# Designing a minibinder for the helical surface of MIX23

The helical site on Protein MIX23 from Steinernema posed a problem of mixed chemistry. Leucines, isoleucines and a valine lay among charged and amide side chains. A binder had to cover the nonpolar patches without shutting their polar neighbors away from both water and bonding partners.

The target sequence was: MTGTTGTVTSDSHIKDVDCKDLSAFETLLRKLRNFDDKILFQLNCAIPTKSFTVEAERTCLDIKIQLERLRAQRMELINRCIAENQRYVDQAITSGSDFLGPRGRLRLMRNETIIEEIVNQQTDKTVNERCTKEALKSHA

The starting design, a 70-residue minibinder, was: SSEEERIRYEVRLKQLILLLKILKGTPKDDKDLIEKIRKAYEIIKAQAAESPKYSRSMEKYMEEIERLLQ

Everything said here about structures and binding came from computational prediction, not from measurement.

The binder faced the site with two helices. Helix 1 ran from the target's Leu22, Glu26 and Leu108 toward Ile118 and Gln122, while helix 2 lay along the stretch from Gln122 back to Arg107. Each step applied one or more binder mutations to the working design, the best found up to that point, and was compared with it.

## The contacts of both helices

Step 1 combined L19T and E50Q, and computed binding went down sharply. The binder's Leu19 had packed against the target's Ile118 and Val119, and its Glu50 had formed a salt bridge with the target's Arg107. Threonine is smaller and more polar than leucine, and glutamine lacks glutamate's charge. The variant could not be placed reliably, and either mutation might have been responsible.

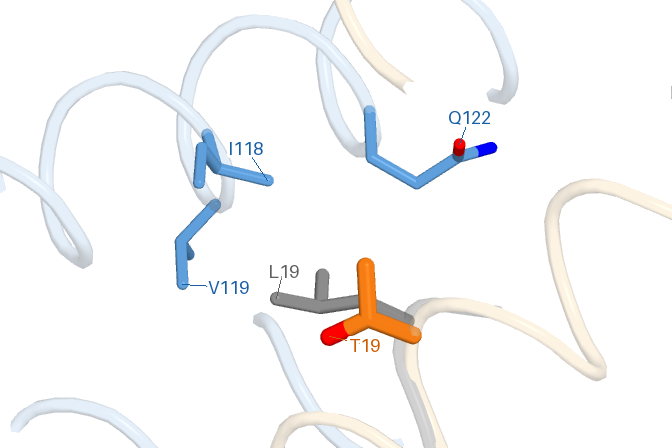
L19T near the target's Ile118, Val119 and Gln122, with the variant laid onto the earlier pose; in close-ups, old side chains are gray, new ones orange and target residues blue. Here and below, any dashes link polar atoms that lie close in one sampled model; only those that persist from model to model count as bonds in the text.

Step 2, L18Y with I22F, left predicted binding essentially unchanged. The binder's Phe22 rested on the target's Gln122 as isoleucine had, while Tyr18 only grazed the target's Asp37, against which leucine had packed. The binder's Arg12, Leu19 and Lys36 also gave up some packing. The aromatic pair was tolerated but brought no advantage, so the starting sequence remained the working design.

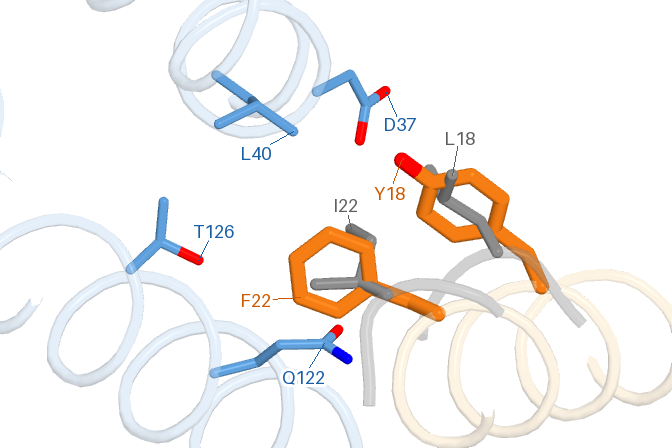
L18Y and I22F with the target's Asp37, Leu40, Gln122 and Thr126.

## Helix 2, from Gln122 to Arg107

In step 3, L33F was predicted to impair binding severely. The binder's Leu33 had nestled against the target's Ile118, Gln121 and Gln122, but with phenylalanine no dependable pose emerged. Both side chains are hydrophobic, which suggested a problem of shape: a broad, rigid ring may not have fitted where leucine did.

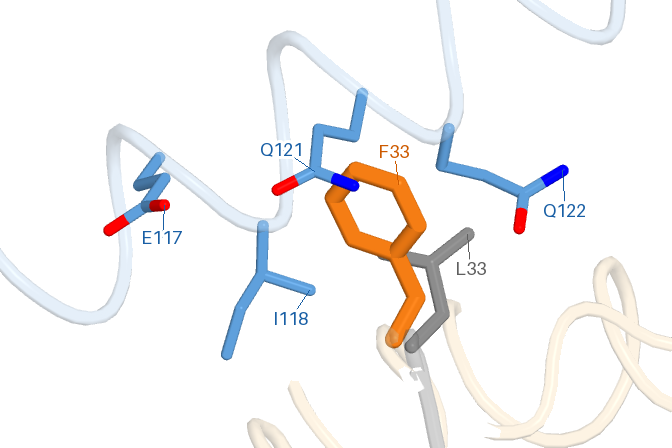
L33F laid onto the earlier pose, with the target's Glu117, Ile118, Gln121 and Gln122.

Step 4, K36E, brought a large predicted loss. The binder's Lys36 had formed a salt bridge with the target's Glu117 and a hydrogen bond with Gln121, while packing on Ile118 and Gln121. Glutamate would have set one negative charge against another, a plausible reason why the placement became uncertain.

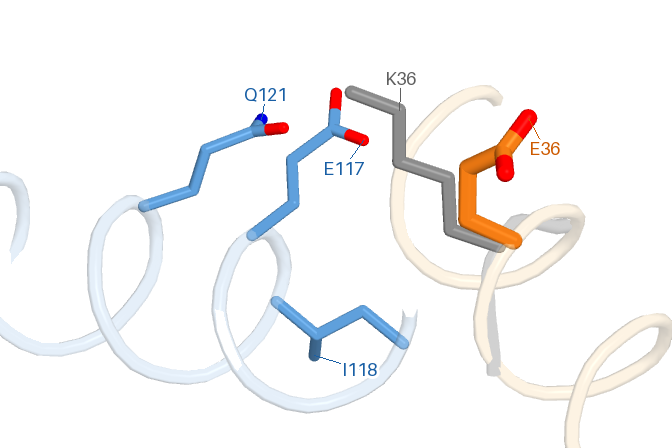
K36E laid onto the earlier pose, with the target's Glu117, Ile118 and Gln121.

With K36L in step 5, predicted binding was far weaker, again without a credible pose. Leucine could in principle cover the target's Ile118, but could neither pair with Glu117 nor donate a hydrogen bond to Gln121. Together with step 4, this implied that lysine's charged tip mattered, beyond any repulsion that glutamate had introduced.

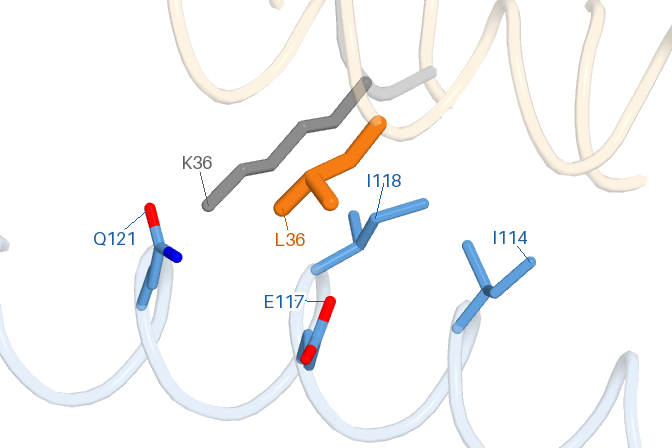
K36L with the target's Ile114, Glu117, Ile118 and Gln121.

Step 6 made E50L, and computed binding fell steeply. The binder lost the carboxylate that had paired with the target's Arg107, and its position on the target was left in doubt. Because this mutation stood alone, it pointed to the salt bridge as an important anchor, whose removal might also have explained step 1.

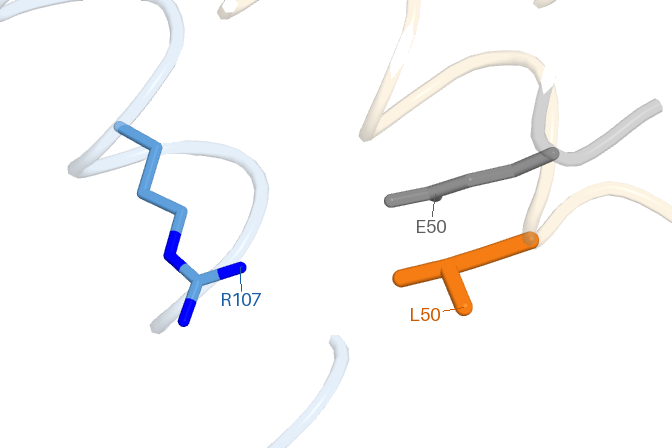
E50L with the target's Arg107.

I44Y, in step 7, produced a major predicted loss. The binder's Ile44 had only brushed the target's Asn111 and Ile115, yet the tyrosine variant found no convincing pose. A light contact need not mean spare room, and the larger ring may have crowded the target or the binder's own helices.

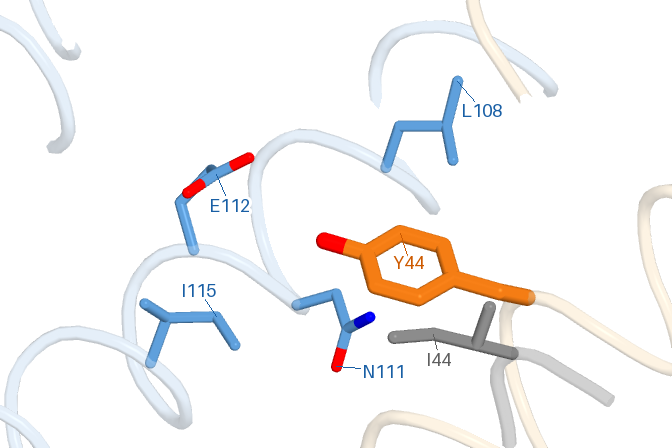
I44Y with the target's Leu108, Asn111, Glu112 and Ile115.

Step 8 introduced I37V, which was predicted to weaken binding greatly. The binder's Ile37 had packed on the target's Ile118. Valine keeps the branching of isoleucine but is one carbon shorter, and that was enough to make the pose unreliable. The contact probably depended on isoleucine's full reach, although looser packing within the binder was also possible.

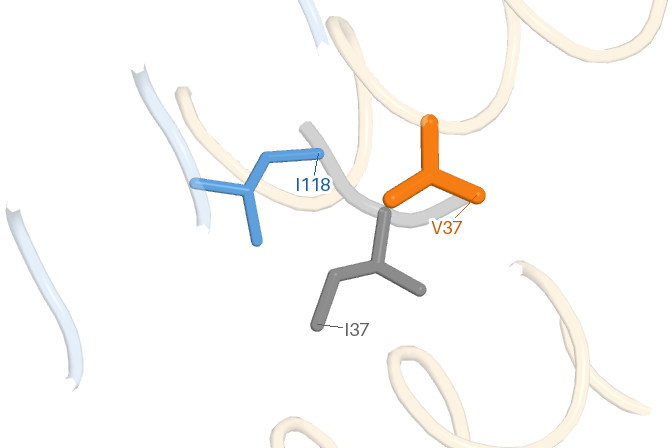
I37V with the target's Ile118.

For D32S with E50Y in step 9, computed binding went far down. The binder's Asp32 had made only glancing contact with the target's Gln121, whereas tyrosine at position 50 removed the charge that paired with Arg107. No trustworthy pose remained. Step 6 made position 50 the likelier cause, but the serine's effect could not be separated out.

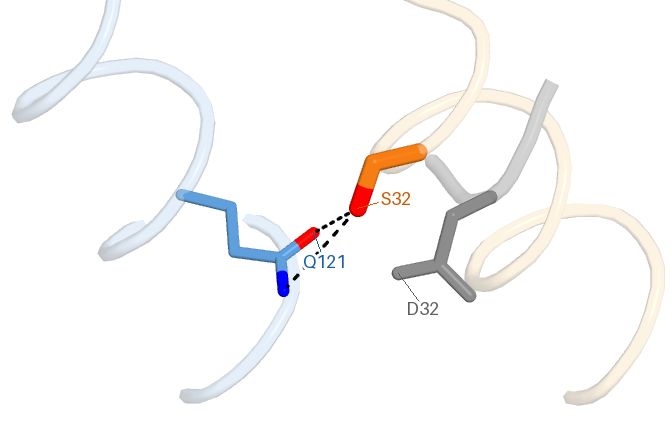
D32S, one of the two mutations in this step, with the target's Gln121.

Step 10, I43S, gave much weaker predicted binding. The binder's Ile43 had lain just within reach of the target's Asn111 and Ile114, and the serine variant had no well-defined placement. Such faint contacts did not readily explain a loss of this size.

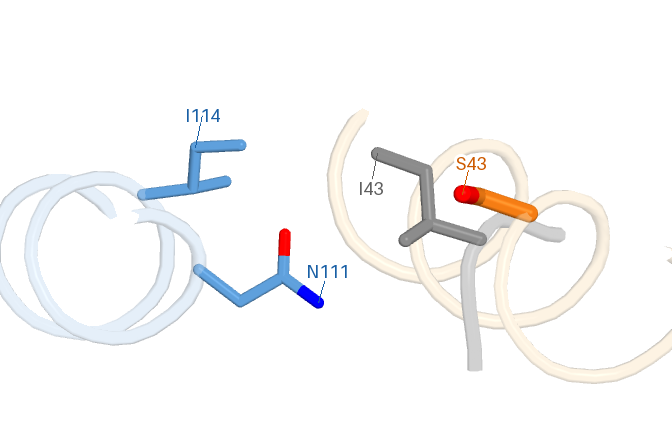
I43S with the target's Asn111 and Ile114.

Step 11 tested I43N, and the predicted loss was also large. Asparagine is bigger than serine and could in principle hydrogen-bond to the target's Asn111, but the pose was again uncertain. Both replacements were polar, so isoleucine may have supplied nonpolar cover near the target's Ile114 or helped to stabilize helix 2.

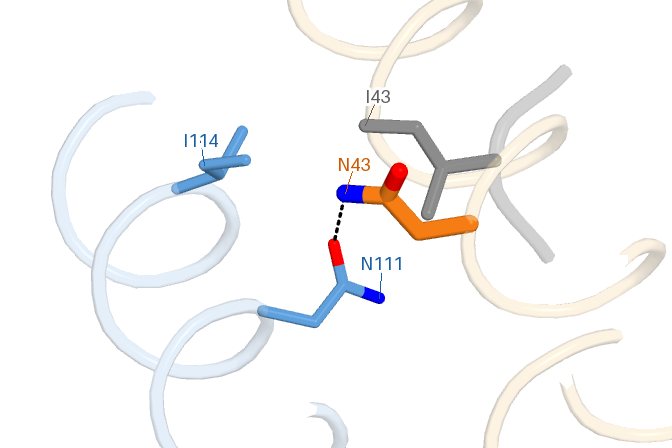
I43N with the target's Asn111 and Ile114.

In step 12, D32K and L33I together sent computed binding sharply down. The first reversed a charge at the fringe of the target's Gln121. The second moved a branch closer to the binder's backbone, where leucine had fitted against the target's Ile118, Gln121 and Gln122. A poorer fit would have agreed with step 3, but with two mutations and no reliable pose the cause stayed open.

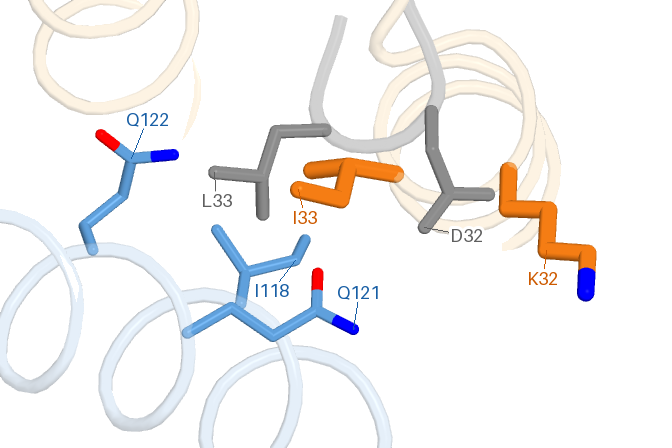
D32K and L33I with the target's Ile118, Gln121 and Gln122.

Step 13, Q47D, was predicted to impair binding heavily. The binder's Gln47 had packed along the target's Arg107 and hydrogen-bonded to Asn111. Aspartate might seem a natural partner for arginine, but it is shorter than glutamine and lacks the amide's hydrogen-bond donor. The variant could not be positioned with confidence, suggesting that charge was no substitute for reach and bonding geometry.

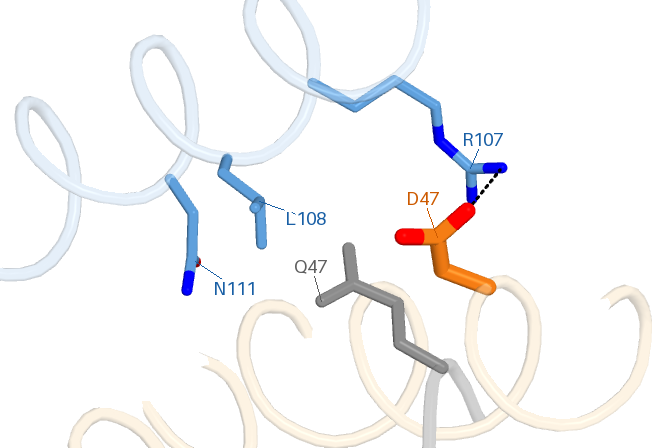
Q47D with the target's Arg107, Leu108 and Asn111.

## Helix 1 and the patch around Leu22 and Leu108

Step 14 paired R8I with I34R, and predicted binding was stronger. The binder's Arg8 had packed on the target's Leu22, Glu26 and Leu108, with a salt bridge to Glu26. Isoleucine gave up the bridge but kept the packing, and a nonpolar side chain plausibly suited the two leucines better. Position 34 made no steady target contact before or after, though a contribution from it could not be excluded.

Nearby, the binder's Glu5 settled on the target's Leu108, and Arg12 stopped packing on Glu26. The binder's Glu4 gained a hydrogen bond to the target's Ser23 but approached the like-charged Asp21. Both mutations entered the working design.

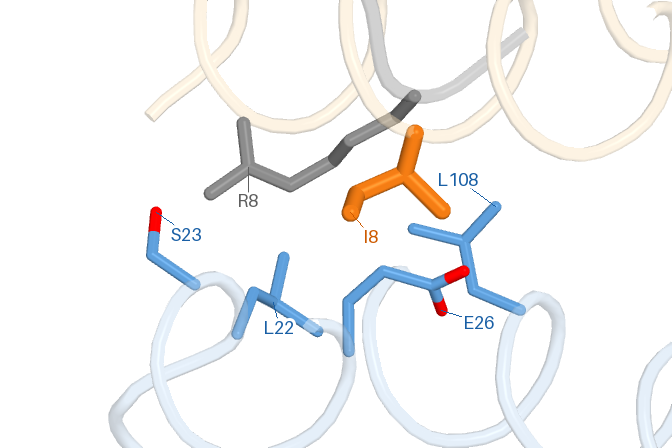
R8I with the target's Leu22, Ser23, Glu26 and Leu108.

With L13A in step 15, computed binding went up. Neither leucine nor alanine at this position touched the target steadily, but the pose shifted. The binder's Glu4 left the target's Asp21 and Ser23 for a salt bridge with Arg105. Its Ile7 gained packing on the target's Leu22 and its Ile8 on Gly104, while Glu5 left Leu108. The effect was presumably indirect, with the small, helix-favoring alanine letting helix 1 sit differently. L13A was carried forward.

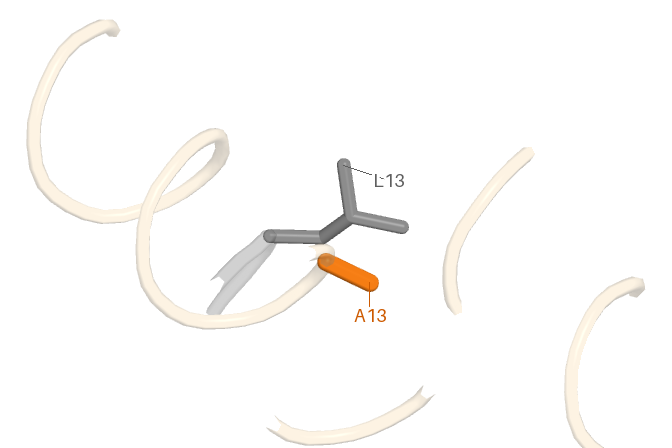
L13A, with the old binder laid onto the new pose and no target residue close enough to be drawn.

## The ends of the interface and the connecting loop

Step 16, E50R, led to a large predicted loss. The salt bridge to the target's Arg107 was replaced by two positive charges close together. The pose shifted, and the binder's Glu4 lost the target's Arg105 and returned toward Asp21, while Ile7 came off Leu22 and Ile8 off Gly104. Every substitution tried at position 50 had removed the negative charge and accompanied a large loss, supporting a need for an acid there.

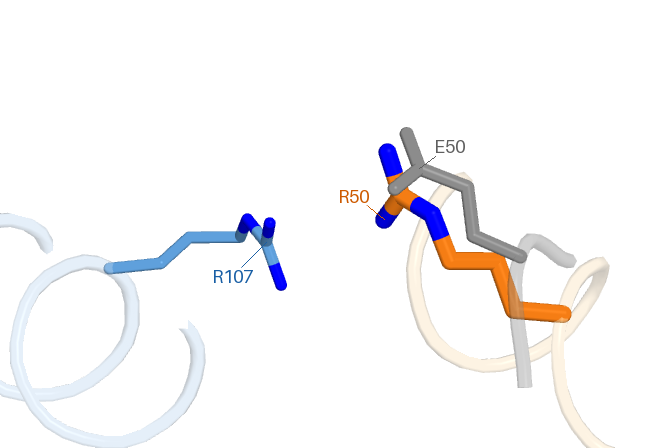
E50R with the target's Arg107.

Step 17 combined I8F and P27S, and predicted binding was weaker. The binder's Phe8 kept the target's Leu22 and Leu108, and reached Phe25 and Glu112 in place of Gly104. In the loop, Pro27 had skimmed the target's Lys125, whereas serine skimmed Glu129. The shifted pose added contacts through the binder's Tyr9 and Arg12, but broke the Glu4 salt bridge and pulled Ile7 and Val11 off the target's Leu22. Either the bulky ring or a looser loop could have been the cause.

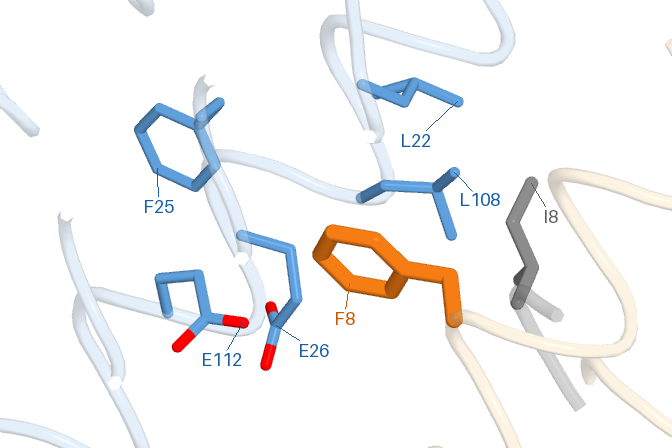
I8F with the target's Leu22, Phe25, Glu26, Leu108 and Glu112, the old binder laid onto the new pose.

In step 18, L33Y made computed binding go down. Tyrosine held no steady target contact where leucine had packed on the target's Ile118, Gln121 and Gln122. The binder's Lys36 gained a hydrogen bond to the target's Gln122 but lost its salt bridge to Glu117, and Ile22 came away from Gln122. As with phenylalanine, an aromatic ring seemed a poor match for this spot.

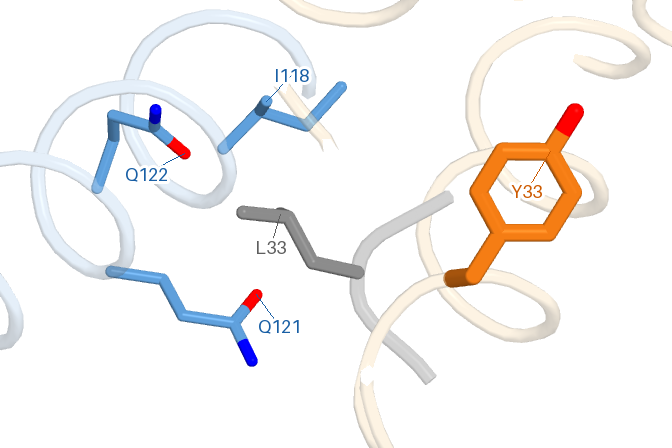
L33Y with the target's Ile118, Gln121 and Gln122.

Step 19, P27E, was predicted to impair binding. Proline's faint contact with the target's Lys125 gave way to an equally faint one between glutamate and the target's Glu129. The pose shifted, undoing the contacts that the binder's Glu4, Ile7 and Ile8 had gained in step 15. Proline restricts the backbone, so it may have held the loop in a shape that positioned the helices, an inference that also fitted step 17.

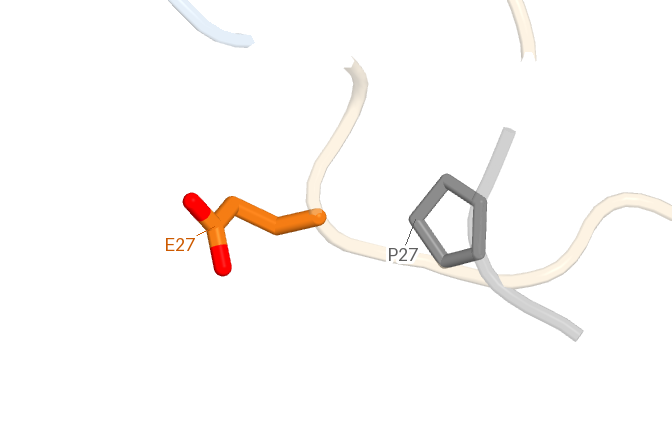
P27E, with the old binder laid onto the new pose and no target residue close enough to be drawn.

## The whole interface

The best design overall came from step 15 and carried R8I, L13A and I34R. Its predicted binding was far stronger than that of the starting design, and its interface was modelled with confidence.

Its sequence was: SSEEERIIYEVRAKQLILLLKILKGTPKDDKDLREKIRKAYEIIKAQAAESPKYSRSMEKYMEEIERLLQ

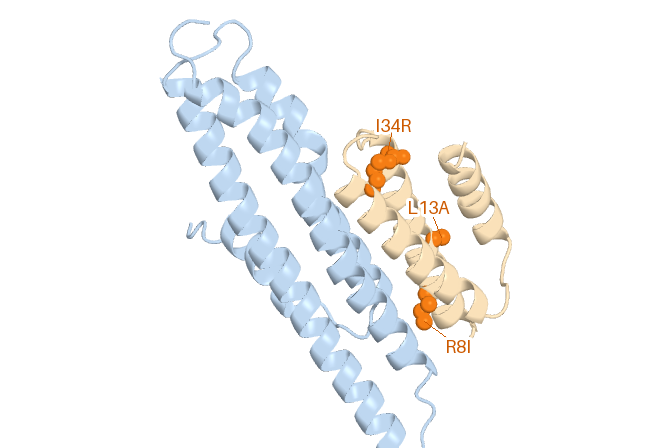
The final complex, with the target pale blue, the binder pale orange and the side chains that differ from the start shown as orange spheres.

On helix 2, the predictions favored closely fitted aliphatic side chains around the target's Ile118, with leucine at binder position 33 and isoleucine at 37, and isoleucines at 43 and 44 near the target's Asn111. They also favored specific polar partners: the binder's Lys36 for the target's Glu117 and Gln121, Gln47 for Asn111, and Glu50 for Arg107.

On helix 1, the favored model covered the target's Leu22 and Leu108 patch with the binder's Ile7, Ile8 and Val11, and had alanine at 13, clear of the target. The binder's Gln15 hydrogen-bonded to the target's Asn111 and Glu112, Leu19 packed on Ile115, and Ile22 on Ile118 and Gln122. Salt bridges ran from the binder's Glu4, Lys14 and Asp30 to the target's Arg105, Glu26 and Lys125 respectively, although none was tested by direct mutation.

The predictions argued against aromatic rings at binder positions 33 and 44, a shorter side chain at 37, polar residues at 43, aspartate at 47, and replacing Pro27. They consistently disfavored removing or reversing the charges at 36 and 50. Overall, they favored snug nonpolar packing on the target's leucines and isoleucines, bordered by complementary charges and well-placed amides.